# Shaping a nanobody to a helical face of a DUF86 protein

A protein surface that mixes oily and charged groups poses a double problem. A binder has to cover the nonpolar side chains closely enough to displace water, while leaving each polar group either solvated or paired with a partner. The site considered here, on a DUF86 domain-containing protein, is such a surface: it is mostly helical, with leucines, valines and a proline lying among arginine, lysine, asparagine and aspartate residues.

The target sequence is: MIDKEFIKTKLFLIKSYYEELEQILSFSDSEIKEDFIKLRAIERVIQLIVDEIIDINNHIVRYHPLKLPNDFQSSFLILAENNILPESFAKKIAPVVGLRNRLVHRYEKIDLDLLLNLIRKNKDDFIEYVKHILDFIQKS

The starting nanobody (VHH) is: QVQLQESGGGLVQPGGSLRLSCAASGTLDDDDWMGWYRQAPGKERELVASIFGSGSIIYAESVEGRFTISRDNVKNTLYLQMNSLKPEDTAMYYCRDIWTGSWGQGTQVTVSS

Computed backbone of the complex, before any changes:
């Protein structure tokens, strides 16, 4: 059935990467924008978080009688259809898969202030995801 | 890439409302990052609002609480509902695909008594 220890391990990693993201974001936007190392670190940490979320979604979908997702974004909506995530939250977080894919090599073409604002406003969705999945595996 | 066409601008009195539309020639994806910018005479273009996917929205402080950005993926259309308009909202308003940098042609909004 669902491997709760597999999921718990991934949730721990998400929390750990979230703490790394918070550490980078403790610098000012000016410091981050002028330091390609910090920019690369943000990209990598977001990639790691999203990859763990995708692994969890795929695991749950595989071991529940759920629709097969067409892409990684649709896995969030499938979890919502099965009352694992609230529908509004699933819709809000699903585009994060696209963000992960689009960050590569785009820093010169994107307004970095706008990008950092987007990240700062939405980073707590990762912890909200962890909370919903913990609640799910406690009930199952 | 995506072609963008704005509409809905016009002349309105202070306190009035307008709804701007931006028709996209291609399909808007769930991870598109779309926005409204404005440019007042003699000023730089500035962000008014952006929407990433269906729910991650950023507003300029000057418009927060008065303007609402939204999108309709069935119609491939981005909207800006502008309420409680002020003379300082007078500008040319542009739709933008933030990922590609593509701009629409613009639609004029004029707020005057």
């Amino acid at each position: 059935m669902i491997d709760k220890e597999f999921i718990k391990t991934k949730l721990f990693l998400i929390k750990s990467y979230y703490e790394e993201l918070e550490q980078i974001l403790s610098f000012s936007d000016s410091e981050i924008k002028e330091d390609f190392i910090k920019l690369r670190a943000i990209e990598r940490v977001i990639q790691l978080i999203v990859d763990e979320i995708i692994d969890i979604n795929n695991h749950i979908v595989r071991y529940h009688p759920l629709k097969l997702p067409n892409d990684f974004q649709s896995s969030f909506l499938i979890l919502a259809e099965n009352n694992i995530l609230p529908e509004s939250f699933a819709k809000k977080i699903a585009p994060v898969v696209g963000l992960r894919n689009r960050l590569v090599h785009r820093y010169e073409k994107i307004d970095l202030d706008l990008l950092l604002n987007l990240i700062r406003k939405n980073k707590d969705d990762f912890i909200e995801y962890v909370k919903h999945i913990l609640d799910f595996i406690q009930k199952s | 890439q995506v072609q963008l066409q704005e509409s809905g601008g016009g002349l309105v009195q202070p306190g009035g409302s307008l709804r701007l539309s931006c028709a996209a020639s291609g399909t808007l994806d769930d991870d598109d990052w779309m926005g409204w910018y404005r440019q007042a005479p003699g000023k730089e273009r500035e962000l008014v609002a952006s929407i990433f996917g269906s729910g991650s929205i950023i507003y300029a402080e000057s418009v927060e609480g008065r303007f609402t950005i939204s999108r309709d993926n069935v119609k491939n259309t981005l909207y800006l509902q502008m309420n409680s308009l002020k003379p300082e909202d007078t500008a040319m308003y542009y739709c933008r695909d933030i990922w590609t940098g593509s701009w629409g042609q613009g639609t004029q909004v004029t707020v005057s008594s």

None of these designs has been made or assayed, so all structures and binding effects are predictions. Residues are numbered sequentially along each chain, without an antibody numbering scheme. Each step is compared with the parent, the best design up to that point.

In the starting model, binder D31 and D32 in CDR1 form salt bridges with target R102, and binder W33 rests on target L114, L115 and L118. In CDR2, F52 covers target P95, L99 and L118, S56 hydrogen-bonds to target N122, and I58 lies against target L114, N117 and L118. Framework L47 and CDR3 I98 also meet target L114, while CDR3 W99 contacts target L99, R102 and I110.

## CDR1 and CDR2 around target P95 and R102

Step 1 combines D31Q in CDR1 with F52W in CDR2, and the variant is predicted to bind more weakly than the parent. Binder D31 normally lies against target G98 and pairs with R102, a salt bridge that neutral glutamine cannot make. Tryptophan also needs more room than the phenylalanine it replaces over target P95, L99 and L118. Either could be costly, but the variant has no reliable modelled pose to tell them apart.

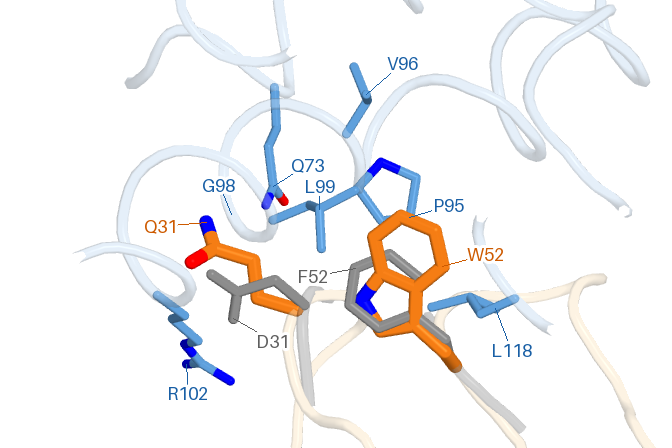
Binder substitutions D31Q and F52W are shown near target P95, G98, L99, R102 and L118, with old side chains in gray, new ones in orange and target residues in blue. These views use one predicted model apiece and draw its polar contacts as dashes; a bond that most other predictions lack is treated as absent in the text.

Step 2, D30R with D32Y in CDR1, underperforms in silico. In the parent, D30 only grazes target Q73 and P95, whereas D32 pairs with target R102. Removing both acids and adding an arginine plausibly makes the loop a poorer match for that positive charge, although the variant cannot be placed with confidence.

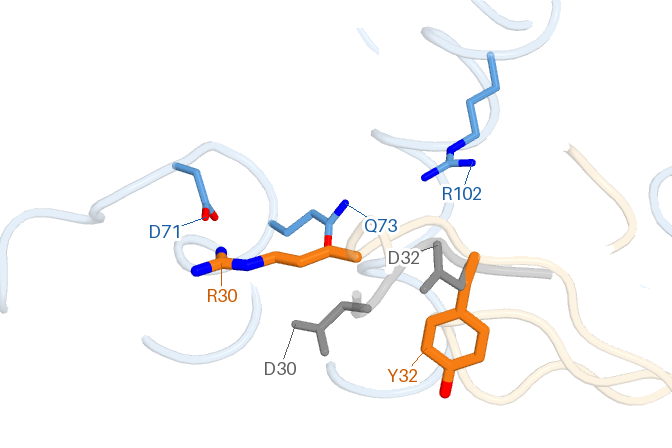
D30R and D32Y are laid onto the parent's pose beside target D71, Q73 and R102.

In step 3, the CDR2 substitution S50N is predicted to be deleterious. The serine makes only marginal contact with target L114. The larger amide may be hard to accommodate, but no dependable pose emerges, and the contacts do not explain the loss.

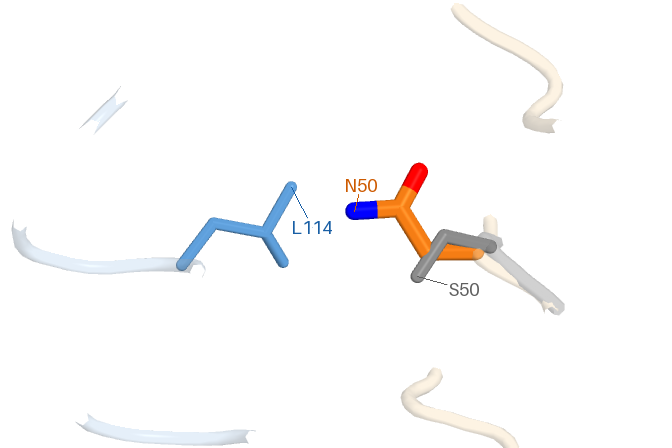
S50N is superimposed on the parent's pose next to target L114.

Step 4 pairs D30W in CDR1 with G53T in CDR2 and scores below the parent. Both original residues sit at the fringe of target P95, and both replacements add bulk. Threonine also restricts a backbone that glycine leaves flexible. With the variant's placement uncertain, neither substitution can be singled out.

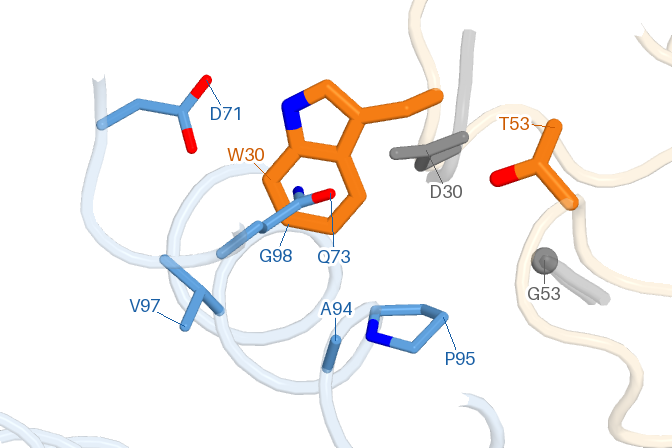
D30W and G53T are overlaid on the parent's pose near target Q73, A94, P95 and G98.

Step 5 changes the same positions to give D30T and G53P, which are predicted to weaken binding. The parent has little contact to lose here, so proline's rigid ring might instead be distorting CDR2, or the missing charge might matter. There is no trustworthy pose against which to check either idea.

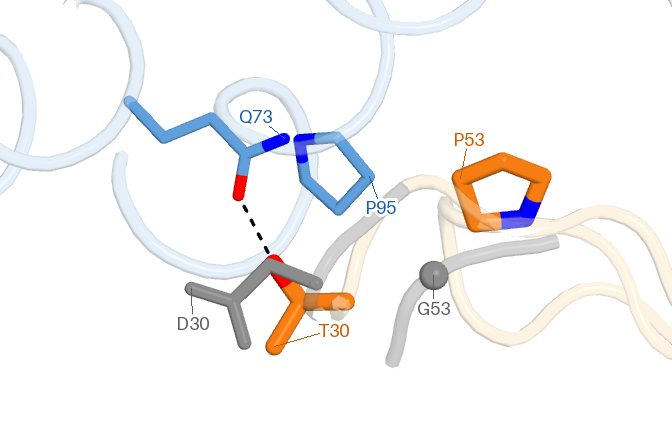
D30T and G53P appear with target Q73 and P95.

In step 6, F52P alone underperforms the parent in silico. Proline cannot span target P95, L99 and L118 as the phenyl ring does, and the model finds no convincing binding mode. A reasonable inference is that this parent relies on F52 to cover that nonpolar patch.

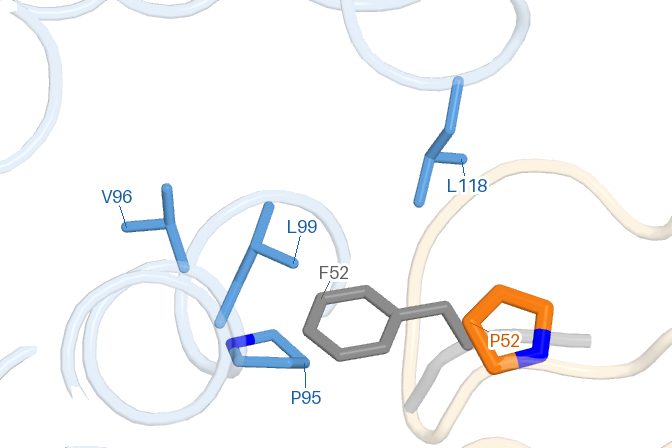
F52P is shown against target P95, V96, L99 and L118.

Step 7 introduces S50R and S54K into CDR2, and the variant is predicted to bind more weakly. The serines lightly brush target L114 and K91, respectively. Long cationic side chains may be ill suited beside a leucine and a lysine, though their new contacts cannot be assigned.

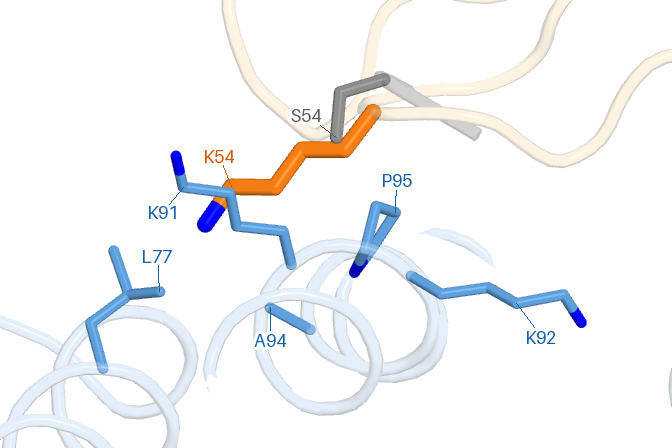
S54K is laid onto the parent's pose near target K91, K92, A94 and P95.

Step 8, G53V in CDR2, is predicted to be neutral. Valine turns a glancing contact with target P95 into real packing. Elsewhere, binder D29 gains a salt bridge to target R102 as D32 loses its own, D31 settles against R102, and binder I58 reaches target K121. These changes bring no net advantage, so the starting design remains the parent.

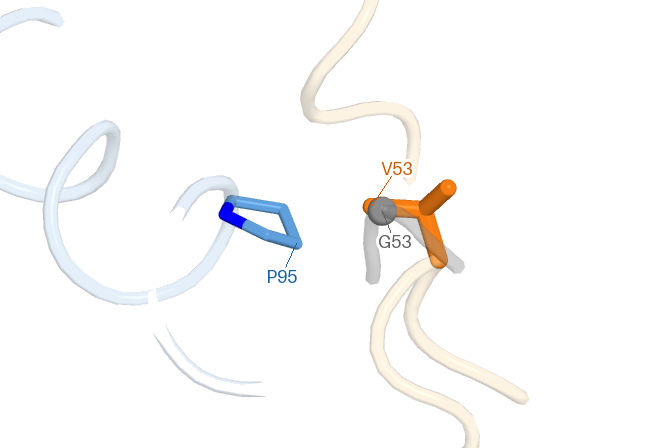
G53V is shown beside target P95.

Step 9 combines F52W with W99H in CDR3 and scores below the parent. Histidine offers less surface than the tryptophan lying across target L99, R102 and I110, while the larger ring at binder position 52 may crowd its patch. The pose is unresolved. F52W has now appeared in two unfavorable pairs, but never alone, so its own effect is unknown.

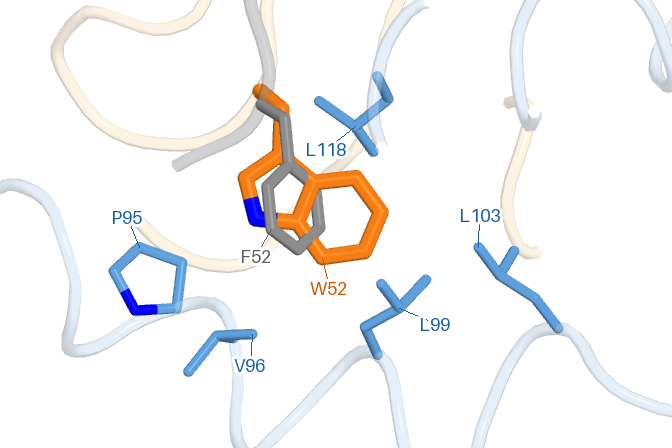
F52W appears among target P95, V96, L99, L103 and L118.

## The edges near target N117 and Q73

Step 10 makes two conservative CDR2 substitutions, S54T and I58L, and outperforms the parent in silico. Threonine, like serine, only skims target K91. Leucine keeps the contact with target N117 but lacks isoleucine's close packing on L114 and L118. The contacts therefore offer no clear reason for the gain. Both substitutions are carried forward in the new parent.

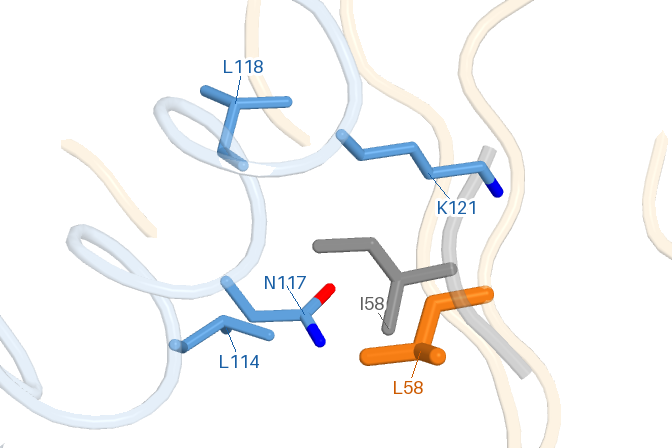
I58L is shown with target L114, N117, L118 and K121.

In step 11, D30Y in CDR1 is predicted to strengthen binding greatly. Where aspartate hardly reaches target Q73 and P95, tyrosine lies across Q73, A94, P95 and G98, and binder F52 gains contact with target V96. Alanine, proline and glycine present a compact, uncharged surface that probably suits a flat ring better than a strongly hydrated carboxylate. Tryptophan here was part of an unfavorable pair in step 4, so the benefit may not extend to every aromatic residue. Y30 joins the parent.

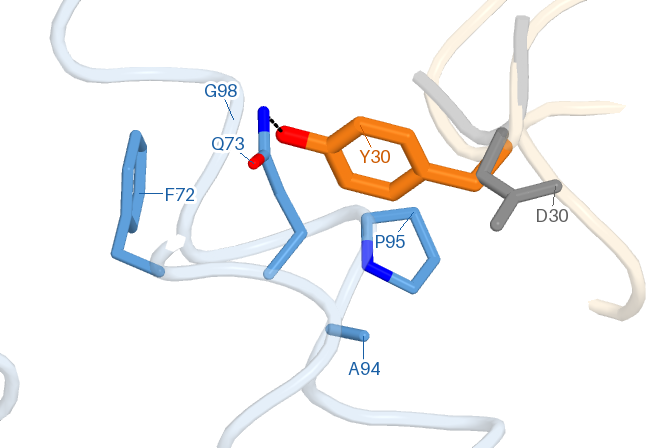
D30Y is shown near target Q73, A94, P95 and G98.

Step 12 makes the same exchange next door, D29Y, and scores far below the parent. Binder D29 has only slight contact with target R102, but the tyrosine finds no stable partner at all, and the nanobody shifts on the target. The aspartate may contribute through longer-range attraction or by shaping CDR1. Sparse contact does not mean that a position is free to change.

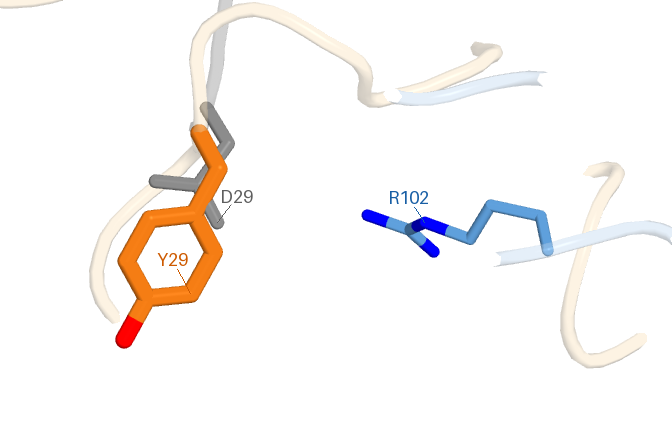
D29Y is shown with target R102.

## The flanks at target R102, K121 and N122

Step 13, S56M in CDR2 with W99E in CDR3, is predicted to be strongly deleterious. Methionine lacks the hydroxyl of S56, which hydrogen-bonds to target N122. Glutamate replaces a ring that covers target L99, R102, L103 and I110 in this parent. An acid might seem a natural partner for R102, but the surrounding residues are nonpolar. No reliable pose results, and the blame cannot be divided.

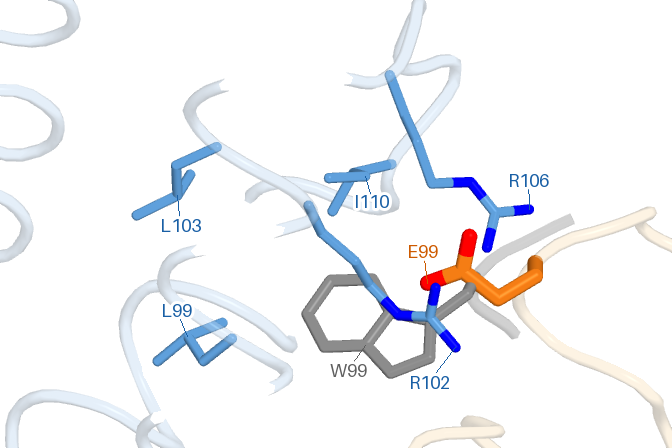
W99E appears with target L99, R102, L103, R106 and I110.

With D31P in CDR1 and L58E in CDR2, the step 14 variant is predicted to bind much more weakly. Proline keeps the contacts with target P95 and G98 but forfeits the salt bridge to R102. Binder D32 loses its bridge too, and Y30 lifts away from target A94 and P95, suggesting a wider disturbance of CDR1.

There are gains: binder E58 packs against target K121, which leucine only brushes, binder D29 pairs with target R102, and binder T54 hydrogen-bonds to the backbone of target K91. They evidently do not compensate, and either substitution may contribute to the loss.

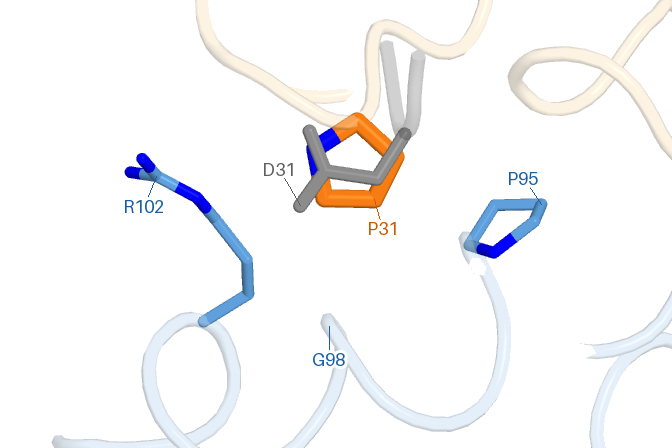
D31P is shown beside target P95, G98 and R102.

Step 15, the reversion L58I, underperforms by a wide margin in silico. Isoleucine presses on target L114 and N117, whereas leucine sits lightly near these residues and K121. Meanwhile, binder F52 loses contact with target L99. The β-branched side chain may improve its own fit at the expense of the rest of CDR2. This isolated change supports leucine at position 58, at least in this parent, and L58 stays.

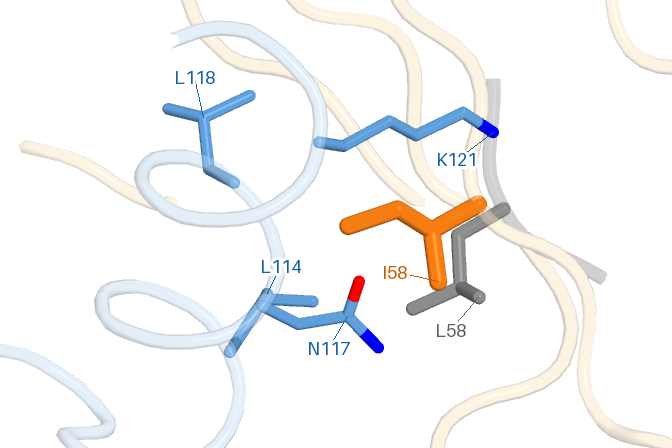
L58I is shown with target L114, N117, L118 and K121.

## CDR2 between target I93 and D125

Step 16 places T54Y and S56Y in CDR2, and the pair is predicted to be beneficial. Y56 trades serine's hydrogen bond to target N122 for packing on K92, I93, L118 and N122 and a hydrogen bond to D125. Tyrosine suits such mixed surroundings because it has both a nonpolar ring and a polar tip. Y54 gives up threonine's faint contact with target K91 and finds no consistent replacement.

Binder D32 loses its salt bridge to target R102, and F52 loses contact with target V96. The contacts point to Y56 as the source of the gain, but it is not tested alone. Both tyrosines pass into the parent.

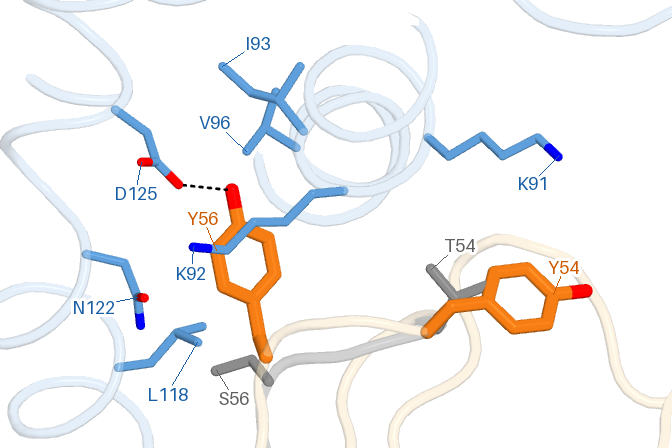
T54Y and S56Y are shown near target K91, K92, I93, L118, N122 and D125.

Step 17 repeats F52P, and this time the variant is predicted to bind more tightly than its parent. Proline keeps contact with target L118, gives up P95 and L99, and the pose shifts. Binder Y30 now packs on target G98 and hydrogen-bonds to its backbone, and D32 regains its salt bridge to target R102. Contacts are lost between Y30 and target A94, D31 and target P95, and Y56 and target I93.

In the resulting complex, binder Y54 covers target I93, P95, V96, L99 and N122, with hydrogen bonds to D125 and the N122 backbone. It appears to take over surface that phenylalanine vacates, which the small serine at position 54 could not do in step 6. This would explain the opposite outcomes, although the two parents also differ at positions 30, 56 and 58. P52 is kept.

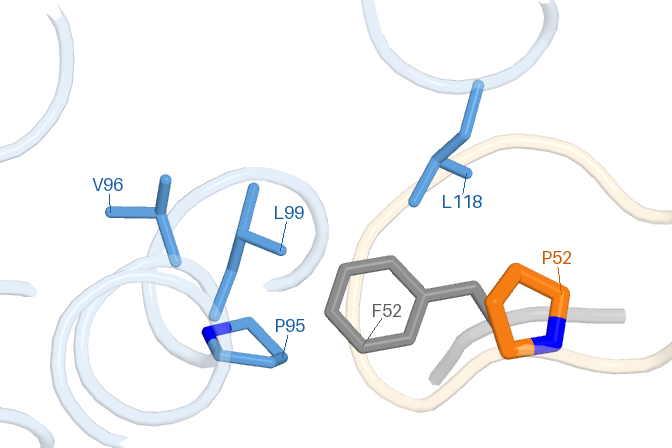
F52P is shown with target P95, V96, L99 and L118.

## The interface as a whole

The best design carries D30Y, F52P, S54Y, S56Y and I58L. It is predicted to bind far more tightly than the starting nanobody, and its interface is modelled with confidence.

Its sequence is: QVQLQESGGGLVQPGGSLRLSCAASGTLDYDDWMGWYRQAPGKERELVASIPGYGYILYAESVEGRFTISRDNVKNTLYLQMNSLKPEDTAMYYCRDIWTGSWGQGTQVTVSS

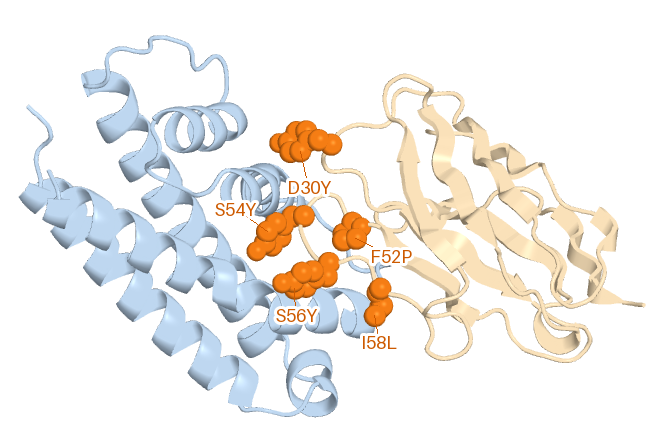
The whole final complex is shown with the target in pale blue, the binder in pale orange and the side chains that differ from the start as orange spheres.

The predictions favor broad aromatic coverage of the target's helices. Binder Y30 lies over target Q73, P95 and G98, W33 and I98 meet the patch around target L114, and W99 spans target L99, R102 and I110. The surface around target P95 and L99 appears to need a ring from CDR2, supplied either by F52 or, in the best design, by Y54 alongside P52. Tyrosines at 54 and 56 also suit the polar border around target N122 and D125. Acidic residues at binder positions 31 and 32 complement target R102, although the D32 bridge can be lost in a design that improves. Aspartate is favored over tyrosine at 29, and leucine over isoleucine at 58, despite their sparse contacts.

The predictions disfavor asparagine at binder position 50 and removal of F52 when no neighboring ring can replace it. On the weaker evidence of paired substitutions, they also argue against removing the acids at 31 and 32, placing positive charges at 50 and 54, or exchanging W99 for a smaller polar or charged side chain.